Binder design against a MarR family regulator

A valine on a helix of the target offers a small hydrophobic foothold on a surface otherwise rich in charged side chains. The target is a DNA-binding MarR family transcriptional regulator from Streptosporangiales, and the binder is a helical minibinder of 73 residues. All structures and outcomes here are computed predictions, and none comes from an experiment.

Target sequence: MTVLRDEGLDVRELEVWRALQRAQVRVARHLEAELLVAHDLPLASYDVLMQLAEAPERRLRMNDLADRVLLSRSGLTRLIDRLQRDGLVAREACPSDARGLFAVLTPEGEVRLADATPTYLRGVRTQFLDPLSEEDLSRCRAMLAKLGLTEES

Starting binder: SGSSEEDEEFMEEMEKLLRELLEKYKEEEGMSDEEFEDFYRFLRKLLRSLTREKAKRFIKRFEKYVKEMEEER

A model of the two together, with the target as the first chain:
């Protein structure tokens, strides 16, 4: 039933929007399973380690990290607690802000990330990239740039 | 050989356990039937690519993961 036809999105537009949302979820589920099998590492944990490794001095303020990994503050706090117990992340006080805390990638966390990264990249290739041509990728980059989501403009 | 038959029986039992765990996962994630079958087929393929020992570890790890999801509700 096309109740949205007159006032909103047409069927094709809605299908594209919904397919994008479902594609992200599907790829994430597949990556999660592969990371759990090979490395005993949930995807959210991998994402935190990766964000810290890419950050200057391998550290981020908790608010900045929460924004990057798209978690609530309470969700991130629980995740960081687990990573800290595992020795992969540490918390450090911010010298310039007594209320601020950094999440910091430990040497053990960096090793764990490096070990898991080939599995993650292979999963991205098999679950997302393999069916795409070079032309498809170029069009995807251009479209994402129009949305302000890529640094490739 | 009989070891080949035993391996198939083992994998069938592991697949049964996997499906039972995935039903709980489906409820926690609010998956559609179509999404469930897609994910099950992927996980079944992944499971059958593993050695006997790795398959046991995978099932235990996935069970732990599902239990953690239930406990965070």
């Amino acid at each position: 039933m096309t109740v949205l036809r007159d006032e909103g999105l047409d069927v094709r537009e809605l299908e594209v929007w919904r397919a994008l949302q479902r594609a992200q979820v599907r790829v994430a589920r597949h990556l999660e399973a592969e990371l759990l099998v090979a490395h005993d590492l949930p995807l959210a944990s991998y994402d935190v380690l990766m964000q810290l490794a890419e950050a200057p001095e391998r550290r981020l303020r908790m608010n900045d990290l929460a924004d990057r990994v798209l978690l609530s503050r309470s969700g991130l706090t629980r995740l960081i607690d687990r990573l800290q117990r595992d020795g992969l992340v540490a918390r450090e006080a911010c010298p310039s802000d007594a209320r601020g805390l950094f999440a910091v990638l430990t040497p053990e966390g960096e090793v764990r990330l490096a070990d898991a990264t080939p599995t993650y990249l292979r999963g991205v290739r098999t679950q997302f990239l393999d069916p795409l041509s070079e032309e498809d990728l170029s069009r995807c980059r251009a479209m994402l740039a129009k949305l302000g989501l890529t640094e490739e403009s | 050989s009989g070891s080949s038959e035993e391996d198939e029986e083992f994998m069938e039992e592991m697949e049964k356990l996997l499906r039972e765990l995935l039903e709980k996962y489906k409820e926690e994630e609010g998956m559609s039937d179509e999404e469930f079958e897609d994910f099950y087929r992927f996980l079944r393929k992944l499971l059958r690519s593993l050695t006997r020992e790795k398959a046991k570890r995978f099932i235990k790890r996935f069970e732990k993961y599902v239990k953690e999801m239930e406990e965070e509700r």

That valine is V37, and the binder's L46, L50 and F58 gather around it. Nearby, acidic binder residues pair with the target's R22, R26, R29 and R82. Each step makes substitutions in the parent, the best binder so far, and is compared with it. Only an improvement replaces the parent.

Step 1. What follows from E to N at position 34 and F to E at position 42, both in helix 2?

Result: Predicted affinity falls. The parent's F42 rests against target H30 and E34, while its own E34 has no stable contact. The variant cannot be placed reliably, plausibly because a ring gives way to a negative charge beside a target glutamate.

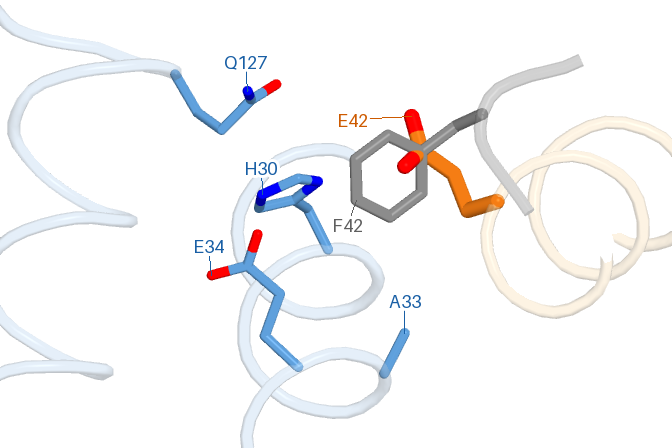
F to E at position 42, with the old side chain gray, the new one orange, and target H30, A33 and E34 blue. Dashes in these pictures mark polar contacts in a single prediction; some don't hold up in repeat predictions, and the text doesn't count them.

Step 2. How does the binder fare with F to A at position 39 and R to P at position 61?

Result: It is predicted to bind more weakly, with no dependable pose. In the parent, F39 lies against target R29 and H30, and R61 touches target L36 and pairs with D40. Alanine probably leaves a gap, and proline may distort helix 3.

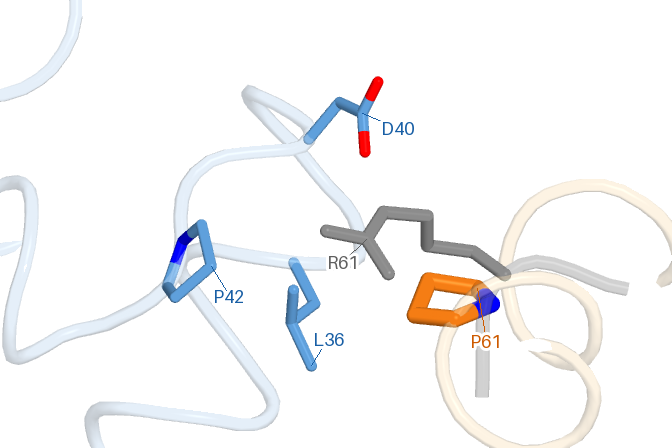
R to P at position 61, overlaid on the parent's pose near target L36, D40 and P42.

Step 3. What about F to V at position 58 and R to H at position 61, in helix 3?

Result: Predicted affinity drops, and the binder's placement is uncertain. Both side chains shorten, so valine may fall short of target V37, and the mostly neutral histidine is unlikely to keep the salt bridge to target D40.

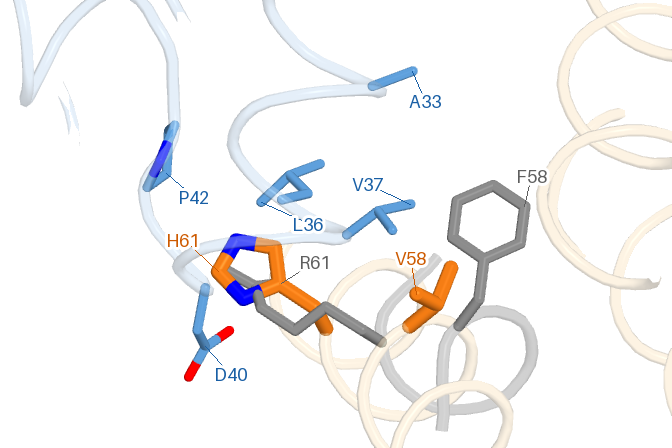
F to V at position 58 and R to H at position 61, near target L36, V37 and D40.

Step 4. What do M to W at position 31 and Y to F at position 65 do?

Result: The variant is predicted to bind more weakly. The parent's loop residue M31 leans on target R29, while Y65 touches target L36 and hydrogen-bonds to E32. Tryptophan adds bulk and phenylalanine removes a hydroxyl, but without a trustworthy pose the cause stays open.

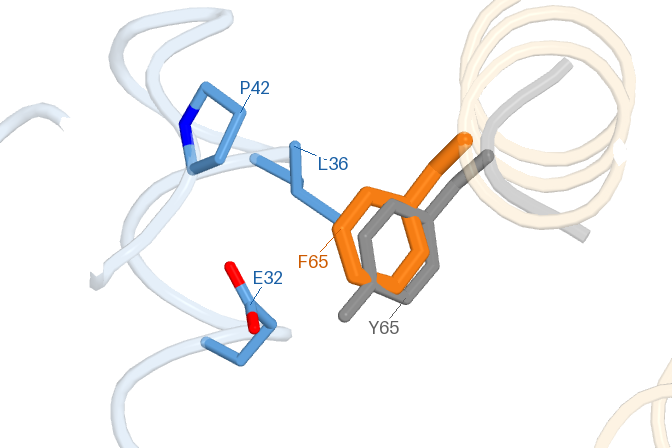
Y to F at position 65, beside target E32, L36 and P42.

Step 5. What happens with M to E at position 31 and E to W at position 35?

Result: Predicted affinity falls, and no clear pose emerges. Tryptophan cannot reproduce the salt bridge from binder E35 to target R22. Glutamate at 31 could in principle pair with target R29, but it gives up methionine's nonpolar surface.

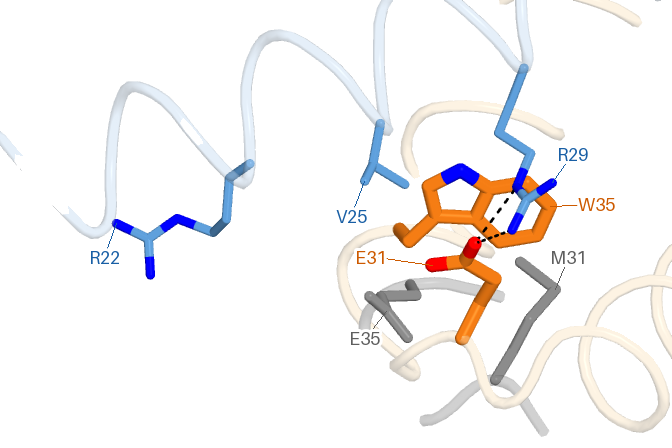
M to E at position 31 and E to W at position 35, near target R22, V25 and R29.

Step 6. How do E to Q at position 35 and R to V at position 61 affect the design?

Result: Weaker binding is predicted. The substitutions remove the charges that pair with target R22 and D40, and valine is also a poor helix former. Either effect may contribute, though the variant's contacts are unresolved.

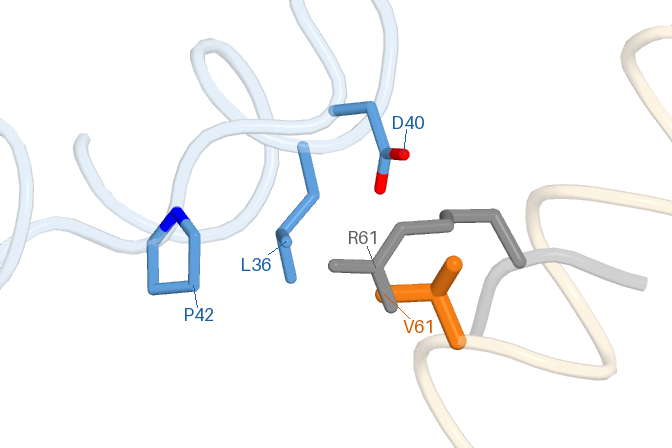
R to V at position 61, with target L36, D40 and P42.

Step 7. What comes of D to E at position 38 and L to K at position 46, in helix 2?

Result: Predicted affinity declines, with no reliable pose. The parent's D38 pairs with target R26, and L46 covers target A33 and V37. Glutamate preserves the charge, so lysine on a nonpolar patch is the likelier cause.

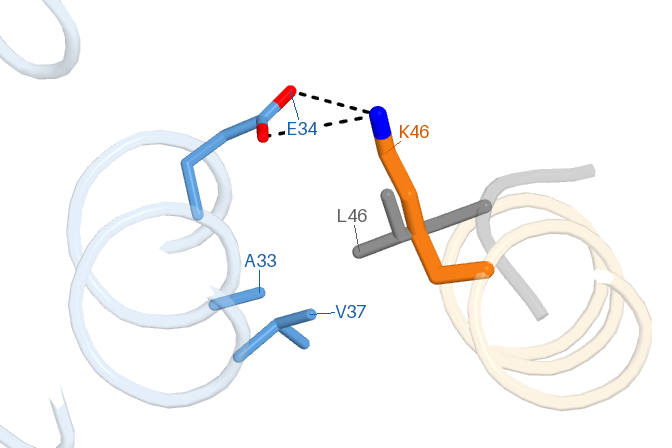
L to K at position 46, near target A33, E34 and V37.

Step 8. What is the effect of E to I at position 35 and Y to I at position 65?

Result: This design is predicted to bind more weakly, and its position is unclear. Isoleucine can supply neither the salt bridge to target R22 nor the hydrogen bond to target E32, and it may cover L36 less well than a ring.

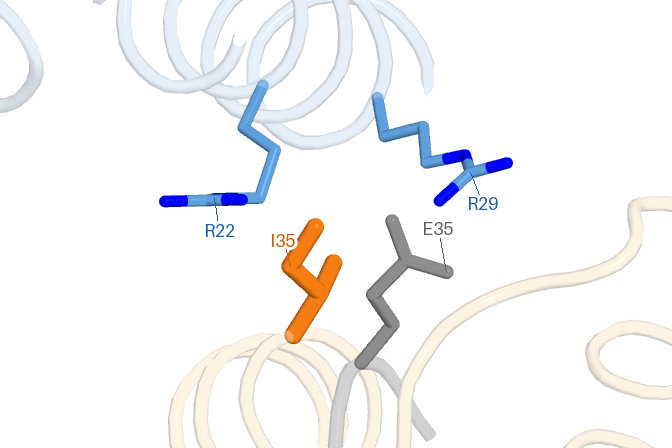
E to I at position 35, with target R22 and R29.

Step 9. What about F to L at position 42 and F to D at position 58?

Result: Predicted affinity falls, leaving no convincing pose. Leucine offers target H30 and E34 less surface, while aspartate brings a charge to the hydrophobic group around target V37. Either could be costly.

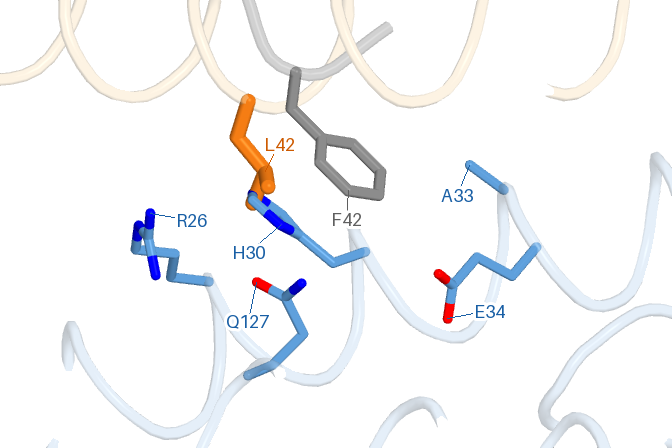
F to L at position 42, overlaid on the parent's pose near target H30, A33 and E34.

Step 10. What follows from D to E at position 38 and K to E at position 56?

Result: Predicted affinity is essentially unchanged, so the parent stays. The longer E38 keeps the salt bridge to target R26 and adds a hydrogen bond to H30, while position 56 makes no lasting contact. Elsewhere, binder E35 stops packing against target R22 and binder E72 loses its pairing with R82, perhaps offsetting the gain.

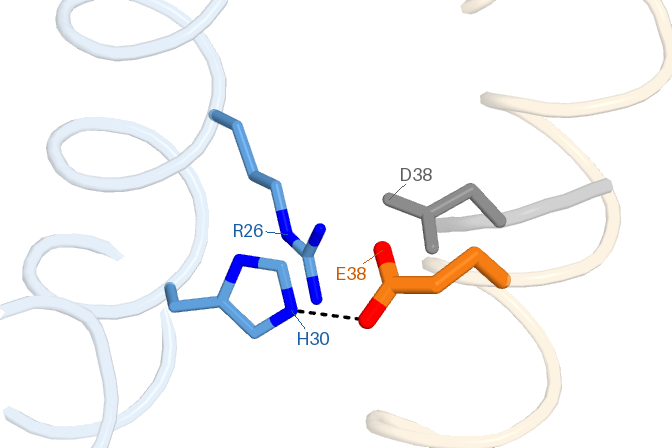
D to E at position 38, beside target R26 and H30.

Step 11. What do Y to F at position 65 and E to Y at position 68 do in helix 3?

Result: The variant is predicted to bind far more tightly and becomes the parent. F65 gives up the hydrogen bond to target E32 but still touches E32 and L36, and now P42 too. Y68 lies against target R82, whereas the glutamate had no steady partner, and aromatic rings suit arginine's flat charged group.

Binder R61 trades its L36 packing and D40 salt bridge for hydrogen bonds to the target backbone at L36 and V37. Binder E35 loses its packing on target R22 and pairs with R29. The gain may reflect a better seating of the whole helix.

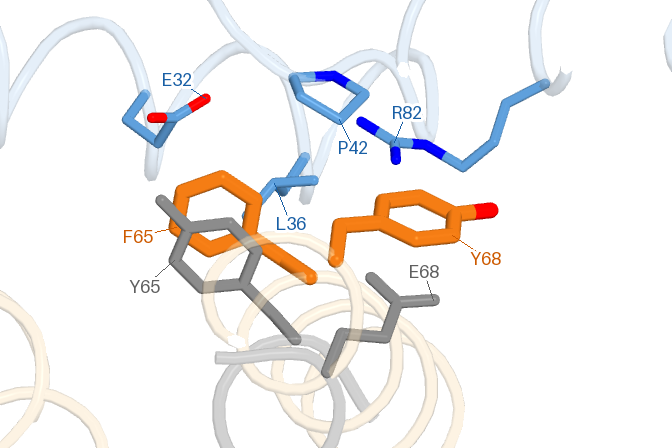
Y to F at position 65 and E to Y at position 68, with target E32, L36, P42 and R82.

Step 12. How does the binder fare with R to K at position 19 and F to Y at position 65?

Result: Predicted affinity falls. Position 19, in helix 1, has no regular target contact. Y65 regains the hydrogen bond to target E32 and keeps the same packing partners, so the contacts do not explain the loss.

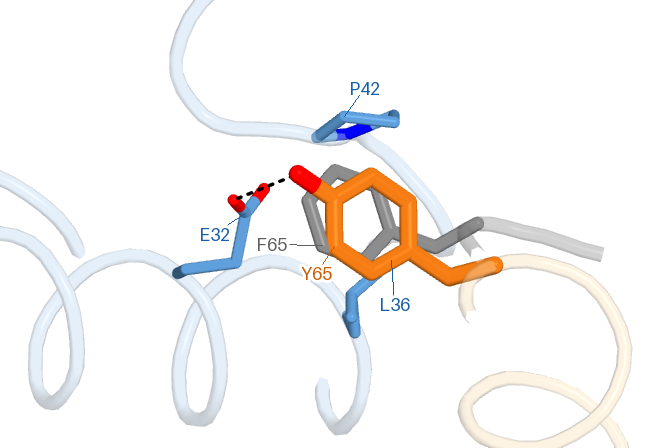
F to Y at position 65, near target E32, L36 and P42.

Step 13. What happens with R to K at position 57 and F to L at position 65?

Result: The design is predicted to bind more weakly. Position 57 has no stable contact, but L65 keeps only target E32 and loses L36 and P42, suggesting that leucine is too small. Binder R61 recovers its salt bridge to target D40, while binder E35 loses its own to R29.

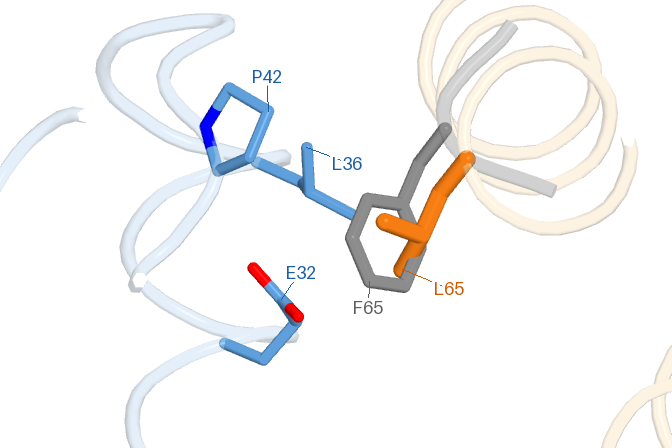
F to L at position 65, beside target E32, L36 and P42.

Step 14. What comes of M to Y at position 31 and F to Q at position 39?

Result: Predicted affinity falls sharply, and the binder has no credible pose. Both parent residues lie against target R29, with F39 also touching H30. A bulkier loop residue and a polar replacement for the ring may together disrupt that packing.

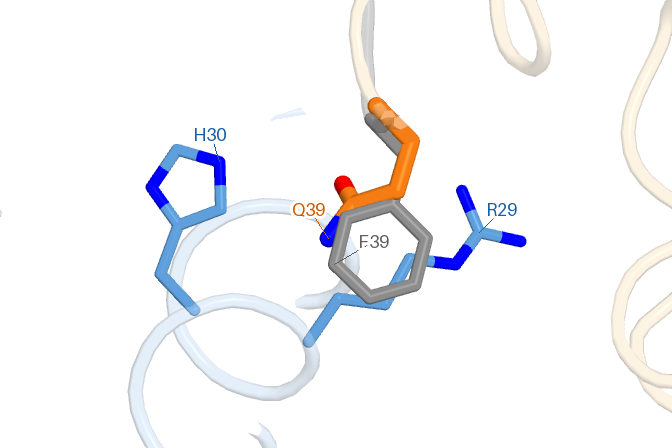
F to Q at position 39, overlaid on the parent's pose near target R29 and H30.

Step 15. What about D to P at position 38 and F to L at position 65?

Result: Much weaker binding is predicted, with no settled placement. Proline removes the salt bridge to target R26 and may kink helix 2, probably compounding the reduced packing seen with L65 in step 13.

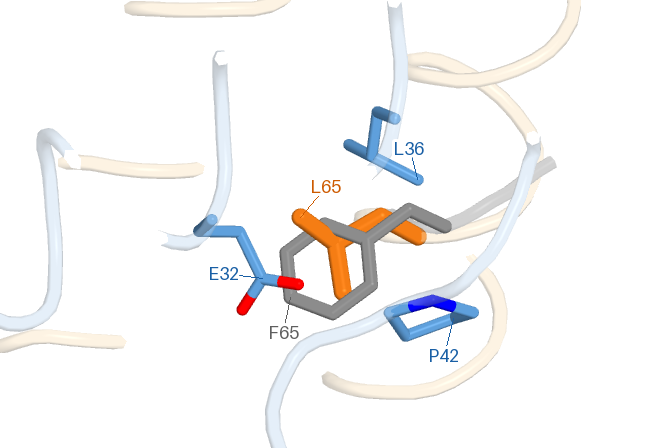
F to L at position 65, with target E32, L36 and P42.

Step 16. What is the effect of K to R at position 26 and F to Y at position 39?

Result: Predicted affinity rises, and both substitutions carry forward. Y39 keeps the ring against target R29 and H30 and adds a hydrogen bond to the R29 backbone. Binder Y25 also gains a hydrogen bond to R29. The binder's new R26 has no steady target contact, so tyrosine seems the likelier contributor, although it is not tested alone.

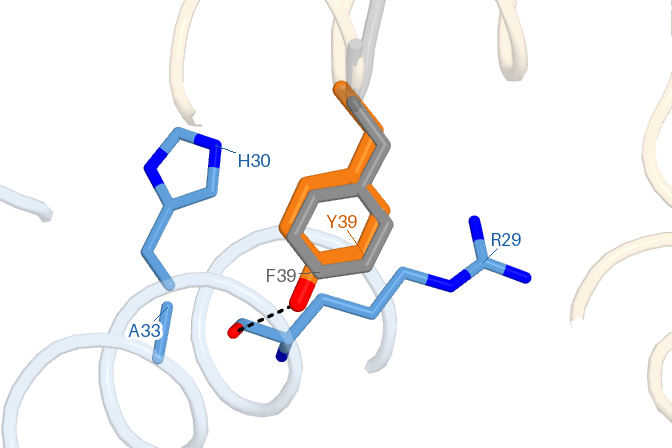
F to Y at position 39, near target R29, H30 and A33.

Step 17. What do F to N at position 65 and Y to R at position 68 do?

Result: The variant is predicted to bind far more weakly. N65 hydrogen-bonds to target E32 but loses the ring's packing on E32, L36 and P42. R68 still touches target R82, bringing positive charges together that probably repel. Binder K64 also loses a salt bridge to target D40.

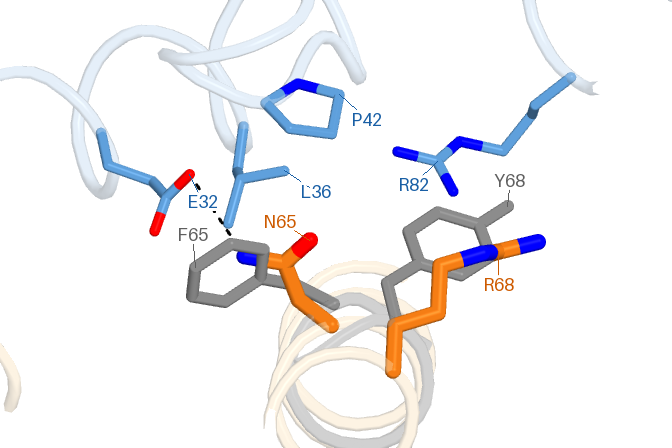
F to N at position 65 and Y to R at position 68, with target E32, L36, P42 and R82.

Step 18. What follows from D to E at position 38 and I to V at position 59?

Result: This design is predicted to bind more tightly and becomes the parent. E38 keeps the salt bridge to target R26, packs against it and reaches H30 with a hydrogen bond. Binder F42 gains contact with target A33, while target R29 loses its packing with binder Y25 and its salt bridge with binder E29.

Position 59 has no consistent target contact. Since E38 brings no net gain in step 10, the benefit may depend on the accompanying substitution or the changed parent.

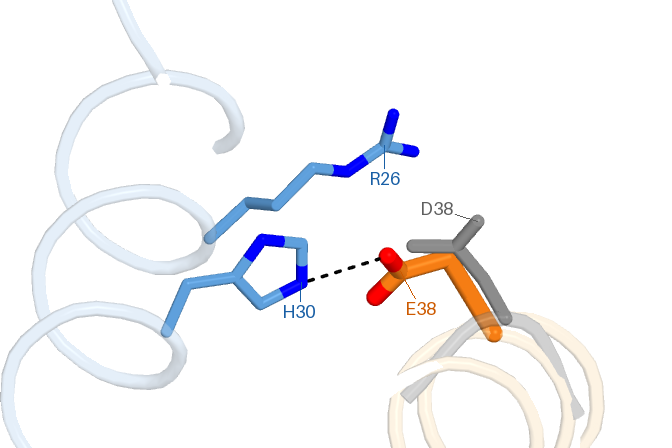
D to E at position 38, with target R26 and H30.

Step 19. How does the binder fare with F to I at position 42 and F to L at position 65?

Result: Predicted affinity drops steeply. I42 keeps target H30 but loses A33 and E34, and L65 loses target L36, which binder F58 now touches. The hydrogen bonds from binder Y25 and E38 vanish, as does Y39's packing on target H30, suggesting that the smaller side chains loosen the wider interface.

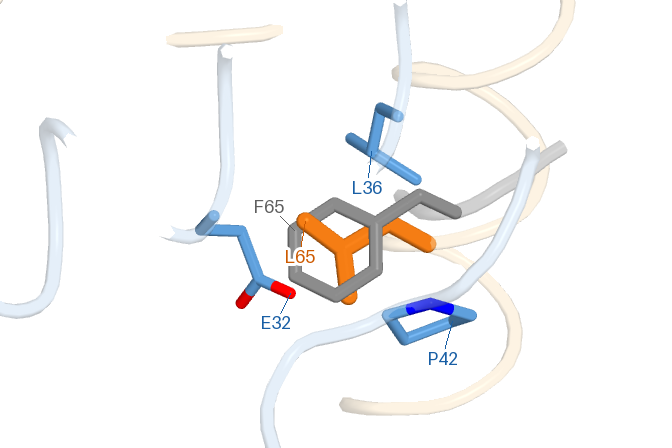
F to L at position 65, near target E32, L36 and P42.

The best design comes from step 18 and is predicted to bind far more tightly than the starting binder. Its new residues are R26, E38, Y39, V59, F65 and Y68.

Final binder: SGSSEEDEEFMEEMEKLLRELLEKYREEEGMSDEEFEEYYRFLRKLLRSLTREKAKRFVKRFEKFVKYMEEER

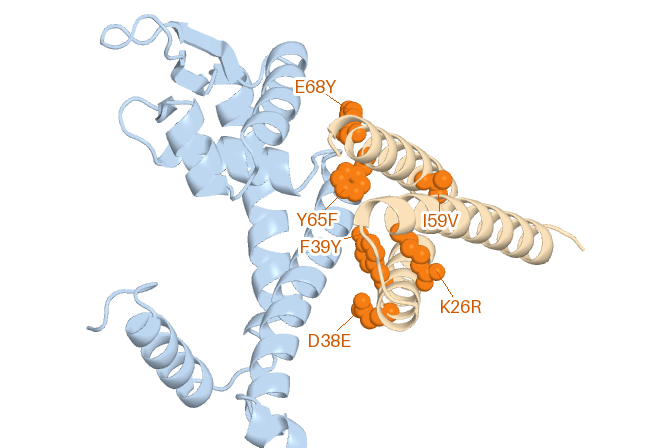
The final complex, with the target pale blue, the binder pale orange, and side chains that differ from the start as orange spheres.

Against this target, the predictions favor a hydrophobic center rich in aromatic rings. Binder L46, L50 and F58 surround target V37, F42 covers target H30, A33 and E34, and F65 spans target E32, L36 and P42. Tyrosine appears suited to position 39, where it bonds to the backbone of target R29, and to position 68, against target P42 and R82. Around this center, the favored design places polar partners: E38 for target R26 and H30, R61 for the target backbone at L36 and V37, K64 for target D40, and E72 for target R82.

The predictions disfavor designs with charges at binder positions 42, 46 or 58, smaller side chains in place of the interface rings, proline within the helices, or a positive charge facing target R82. An added hydrogen bond is not enough in itself, as the variants with tyrosine or asparagine at position 65 show. Because the substitutions come in pairs, each of these preferences remains an inference.